The target is a bacterial DUF523 domain-containing protein: MITVSACLCGVNCRYDGRNSYHNALMEKLASEDFLPVCPEVLGGLSVPRTPARIIGGTGYNVLKGTARVINDKGRDVTGAFLKGAFAVLAILQEHSVSRCYVKDKSPSCGFGKGSLANNRITGVCSALLDQKGIQVIEIPSEK

The starting design was a 74-residue minibinder: MRRMAFRAFERYLRELIKSHARRDDPAAQESALQLFKQYLDLLRRAAEESGLDEEAEEAIRRFEELIEEFERSR

Let's begin with the site. The binder's first helix lay across a hydrophobic patch formed by target Leu35, Pro36, Val37, Val41, Leu42 and Ile91, with Asp33, Glu94 and His95 at its edges. The second helix reached the target loop carrying Val11 and Asn12. Structures and outcomes alike were computed rather than measured, with each effect judged by comparing predicted interfaces.

## Step 1: Two tyrosines

Y12F with Y39K ranked far worse than the start. Both binder tyrosines had hydrogen-bonded to target backbone, Tyr12 at Cys38 and Tyr39 at Pro36. Losing those hydroxyls may have mattered, but the variant could not be placed reliably, so its contacts are unknown.

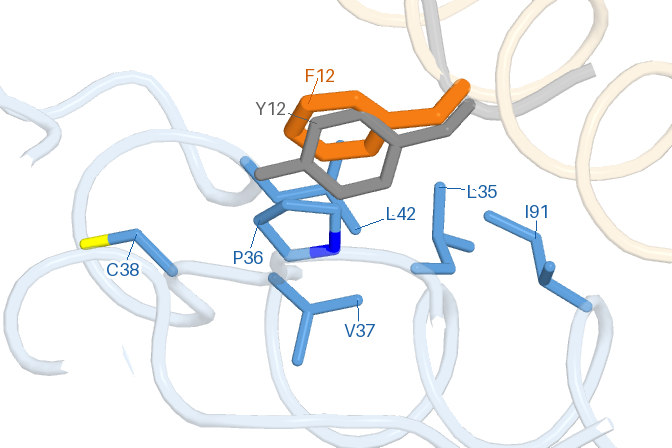
Y12F, overlaid on the earlier pose, with the old side chain gray, the new one orange and target residues, including Val37 and Cys38, blue. Dashes in these pictures mark polar contacts in a single prediction; the text counts only contacts that most of the models share.

## Step 2: Threonine and phenylalanine

E15T and L35F were predicted to impair binding severely. In the first helix, Thr15 kept target Leu42 but lost Ala87. In the second, Phe35 added target Val11 and Cys13 to the existing Val41 contact. Those shifts don't readily explain so large a drop.

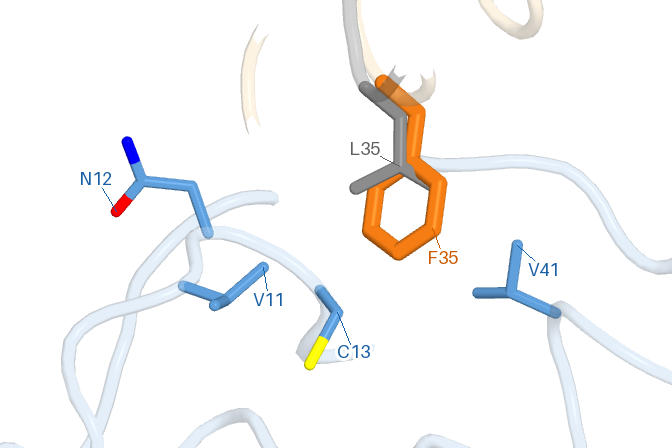
L35F beside target Val11, Cys13 and Val41.

## Step 3: A loop and the third helix

R23K with F63M ranked better and became the best design so far. Neither position touched the target steadily, before or after. Elsewhere, binder Met4 gained target His95, while binder Gln38 stopped packing against Asn12. Any benefit was presumably indirect.

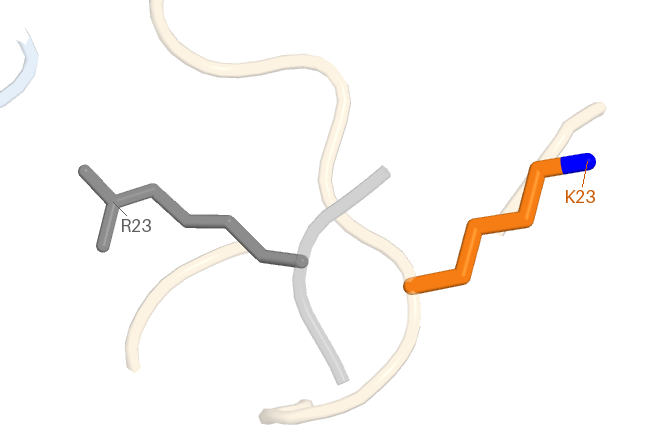
R23K, with the old binder overlaid on the new pose and no target residue close enough to draw.

## Step 4: Tryptophan and arginine

F9W and A46R were predicted to improve binding, and both were carried forward. Trp9 still rested against target Leu35 and Pro36 but added a hydrogen bond to the Phe34 backbone, which a phenylalanine ring cannot donate. On the second helix, where alanine had made no lasting contact, Arg46 lay against target Phe34 and bonded to the backbone of Leu29, Ala30 and Glu32. Both donors plausibly suited exposed carbonyls, though their contributions can't be separated.

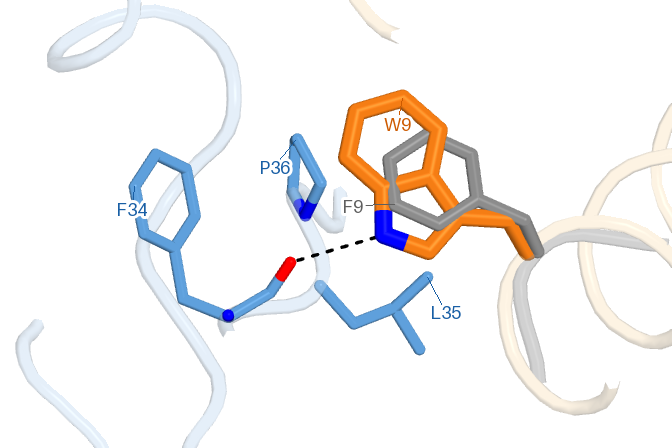
F9W beside target Phe34, Leu35 and Pro36.

## Step 5: Along the first helix

E10V with H20A ranked worse than the new best design. Position 10 had no steady target contact either way. Binder His20, however, had bonded to the target's Val41 backbone and packed against Val41 and Gly44. Alanine lost all of this, making it the likelier cause.

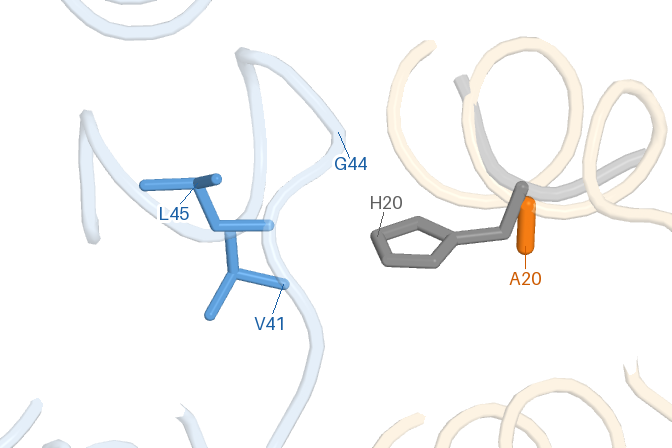
H20A near target Val41, Gly44 and Leu45.

## Step 6: Glutamate and tyrosine

A8E and Q38Y together ranked far worse. Glu8 gained a hydrogen bond to target His95, but neighboring binder residues lost packing against His95, Ile91 and Leu42, perhaps through crowding. Tyr38, meanwhile, gave up glutamine's bonds to the backbone of target Gly10 and Asn12.

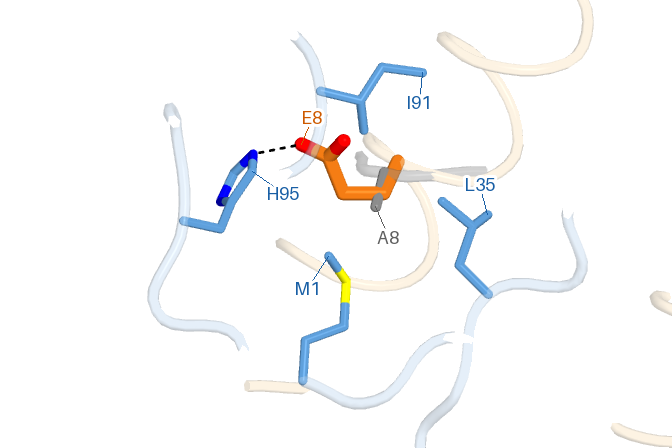
A8E among target Met1, Leu35 and His95.

## Step 7: Two isoleucines

S19I with Y39I left the ranking about the same and was not kept. Ile19 traded a bond to the target's Leu42 backbone for packing against Gly44 and Lys83. Ile39 lost target Pro36 and only grazed Val11. New packing may have offset the lost hydrogen bonds.

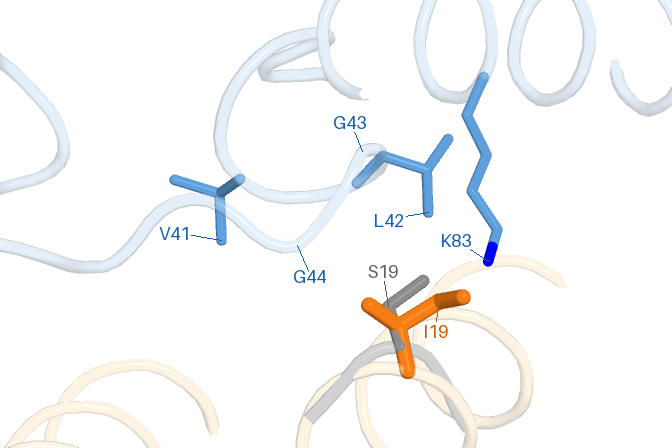
S19I near target Leu42, Gly44 and Lys83.

## Step 8: Facing a target helix

A8G and R11Y were predicted to impair binding. Gly8 only brushed target Met1 and His95, where alanine had packed. Tyr11 kept target Ile91 and His95 but, being uncharged, lost the salt bridge to Glu94. Glycine may also have loosened the helix.

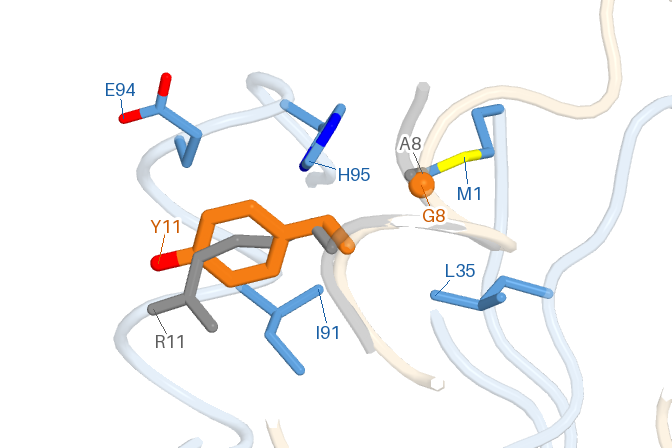
R11Y and A8G opposite target Met1, Ile91, Glu94 and His95.

## Step 9: Histidine and lysine

With Y12H and R46K, predicted binding hardly moved, and neither was retained. His12 lost target Val37 and the Cys38 bond but still met Leu35, Leu42 and Ile91. Lys46 kept target Phe34 and the Glu32 backbone bond. Each apparently preserved enough of its predecessor's role.

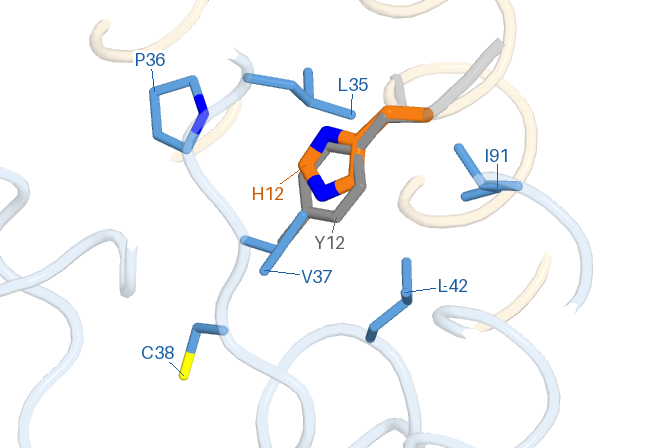
Y12H among target Leu35, Cys38, Leu42 and Ile91.

## Step 10: Near the amino terminus

The pair R2I and R7E ranked worse. Position 2 lost its backbone hydrogen bond to target Asp33, while position 7 still only skimmed His95. Removing positive charge near the target's acidic residues may also have contributed.

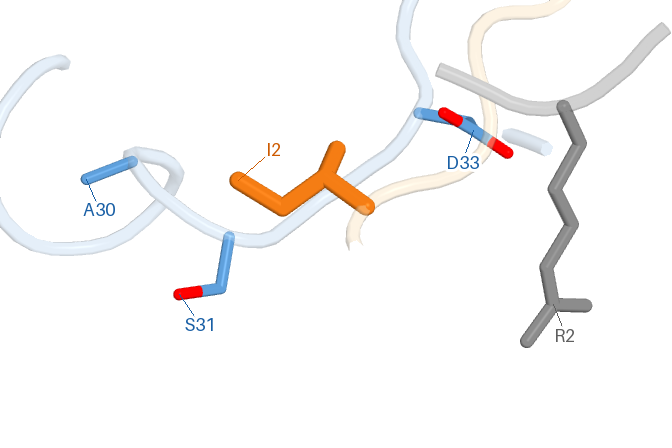
R2I near target Ala30, Ser31 and Asp33, with the old binder overlaid on the new pose.

## Step 11: Arginine and glycine

M1R with R11G was predicted to impair binding. The binder's first residue stayed in marginal contact with target Asp33. Gly11 lost both the salt bridge to target Glu94 and the packing against Ile91 and His95, which seems the stronger explanation.

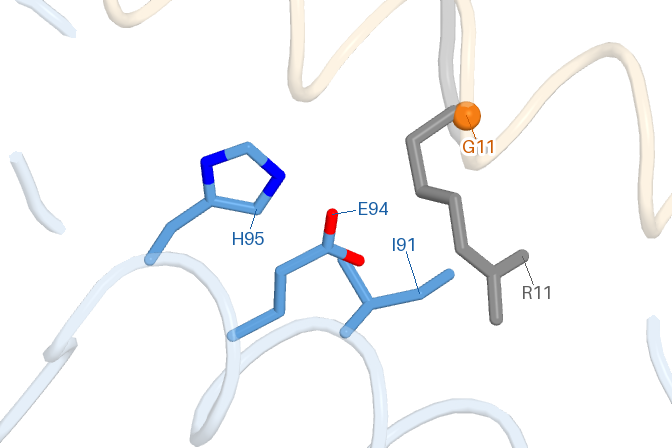
R11G opposite target Ile91, Glu94 and His95.

## Step 12: Two basic residues

K23F and R46K ranked about level with the best design so far, which stayed in place. In the binder's loop, Phe23 exchanged a bond to the target's Gly44 backbone for packing against Ser46. Lys46 again held target Glu32 and Phe34, suggesting that arginine's bonds to Leu29 and Ala30 were dispensable.

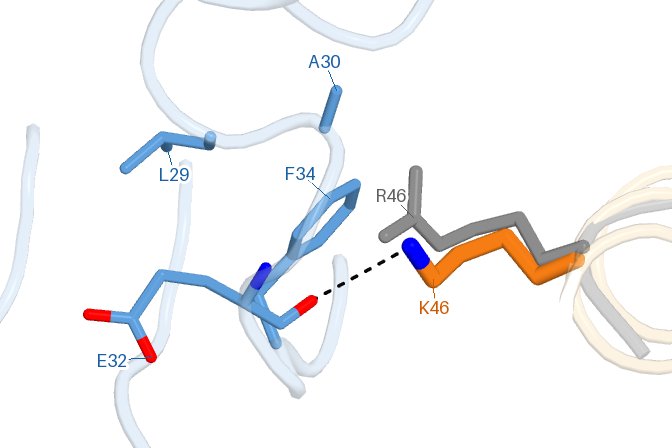
R46K beside target Leu29, Ala30, Glu32 and Phe34.

## Step 13: Along the second helix

L35M with Y39L made little difference to the ranking and was set aside. Met35 kept target Cys13 and swapped Val47 for Val11 and Val41. Leu39 lost the hydrogen bond to target Pro36 and scarcely reached it. Flexible methionine may have compensated with its packing.

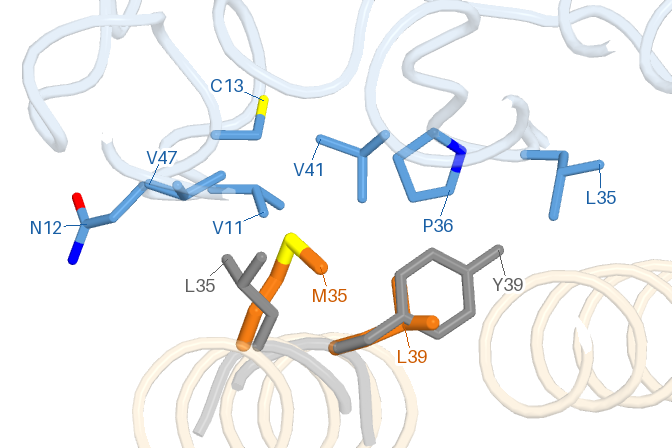
L35M and Y39L near target Val11, Cys13, Pro36 and Val41.

## Step 14: Glycine and tyrosine

Combining A5G and Q38Y gave a design that ranked worse. Gly5 replaced packing against target Asp33 with a backbone hydrogen bond. Tyr38 bonded to target Gly10 this time, but again not to Asn12. Glutamine's amide, both donor and acceptor, may bridge this loop better, though glycine could share the blame.

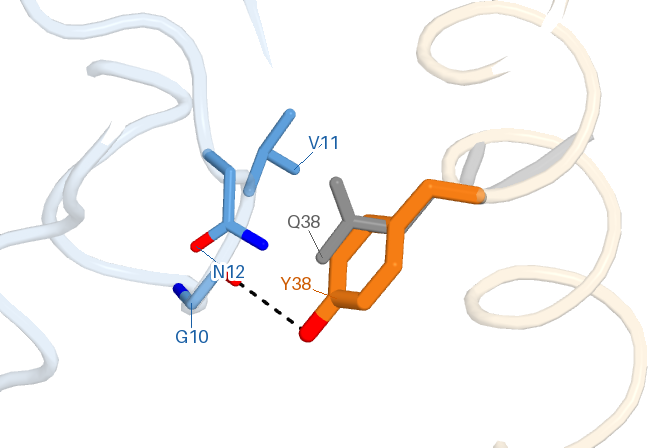
Q38Y against target Gly10, Val11 and Asn12.

## Step 15: Lysine and phenylalanine

L16K with Y39F ranked far worse, and no dependable binding position emerged. Binder Leu16 had covered target Val41 and Leu42, where burying a charge would probably be costly. Phe39 lacked the hydroxyl for bonding to target Pro36, but other variants had tolerated that loss, so lysine is the main suspect.

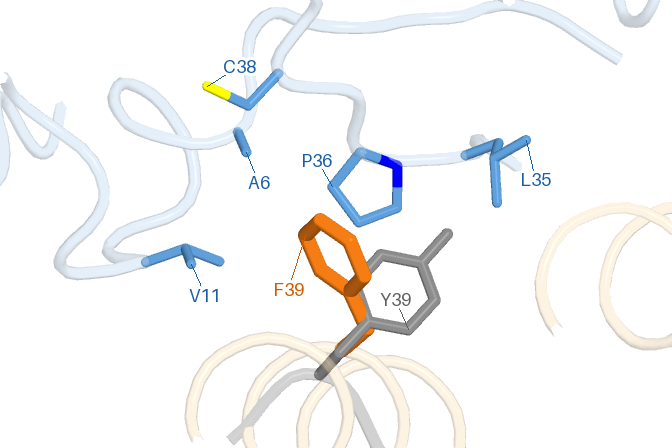
Y39F near target Val11, Pro36 and Cys38.

## Step 16: Glycine and leucine

A5G and R11L were predicted to impair binding. Gly5 again traded packing for a backbone bond at target Asp33. Leu11 retained target Ile91 but lost His95 and Glu94, suggesting that hydrophobic contact alone could not replace arginine there.

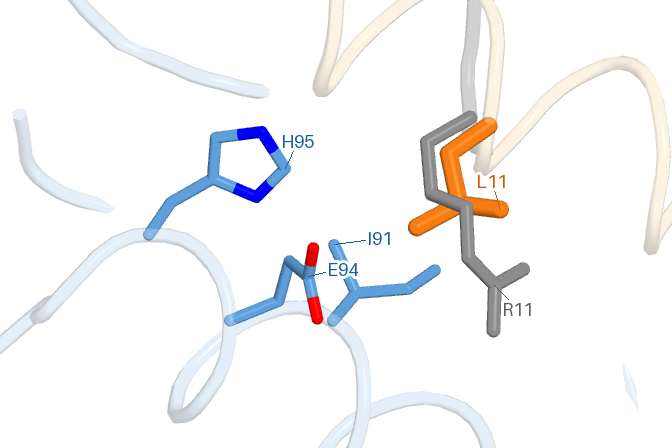
R11L facing target Ile91, Glu94 and His95.

## Step 17: Two leucines

L35M and L42I ranked about the same as the best design so far and were not adopted. Met35 moved from target Cys13 and Val47 to Val41. Ile42 settled against target Gly10 and Val11, where leucine had made only glancing contacts nearby. One set of nonpolar contacts seemed to serve as well as another.

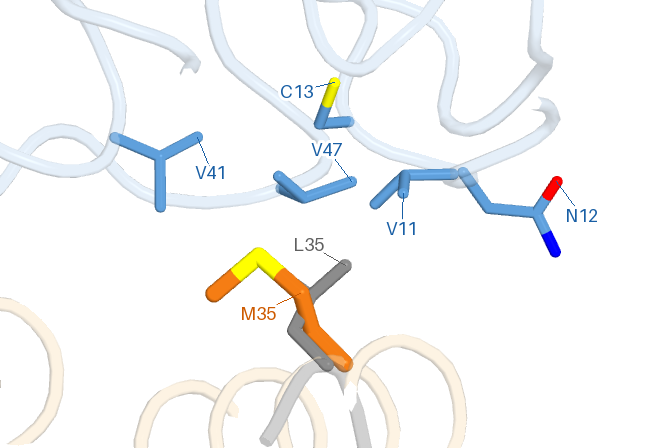
L35M among target Cys13, Val41 and Val47.

## Step 18: Asparagine and aspartate

R7N with Y39D left predicted binding essentially unchanged, and neither was kept. Asn7, like arginine, only brushed target His95. Asp39 lost target Pro36 and lightly touched Val11, while binder Leu35 gained Asn12 and Val41. Once more, the tyrosine appeared replaceable.

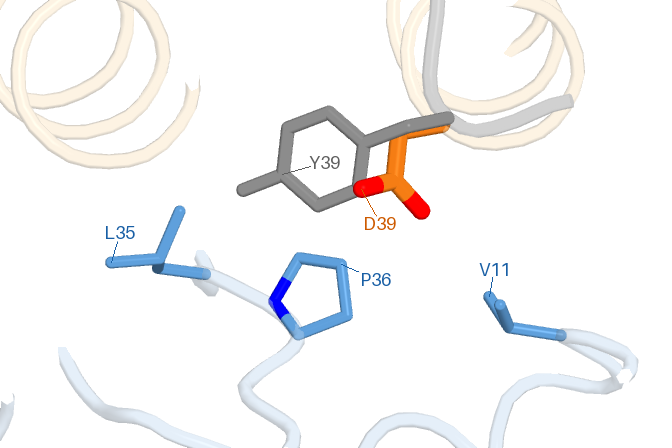
Y39D near target Val11, Leu35 and Pro36.

The best design overall came from step 4, carried R23K, F63M, F9W and A46R, and ranked better than the start, with a confidently predicted interface: MRRMAFRAWERYLRELIKSHARKDDPAAQESALQLFKQYLDLLRRRAEESGLDEEAEEAIRRMEELIEEFERSR

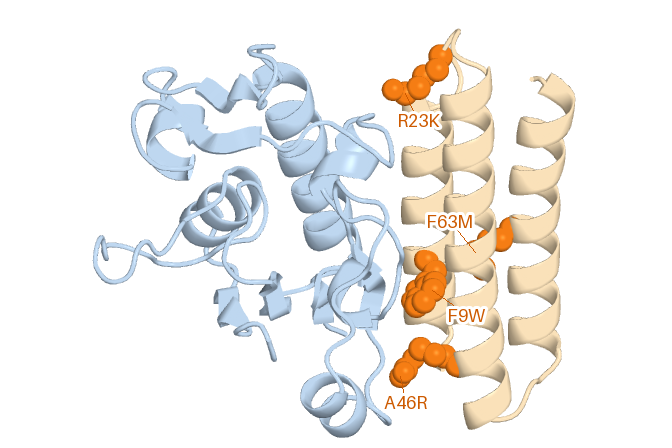
The final complex, with the target pale blue, the binder pale orange and side chains that differ from the start as orange spheres.

So what does this target want? Because changes came in pairs, the lessons for single positions are inferences. The predictions favor a first helix that covers the hydrophobic patch with tryptophan at binder position 9, a polar ring such as tyrosine or histidine at 12, and leucine at 16. Around that core, they favor side chains that hydrogen-bond to target backbone: binder His20, Gln38, and arginine or lysine at 46. They also favor binder Arg11, which combines packing with a salt bridge to target Glu94.

There was more freedom at binder positions 19, 23, 39 and 42, and position 35 accepted leucine or methionine, although the pair containing phenylalanine there ranked far worse. The predictions argue against glycine in the first helix, glutamate at 8, lysine at 16, alanine at 20, tyrosine at 38, and stripping arginine from position 11 or from positions 2 and 7 together.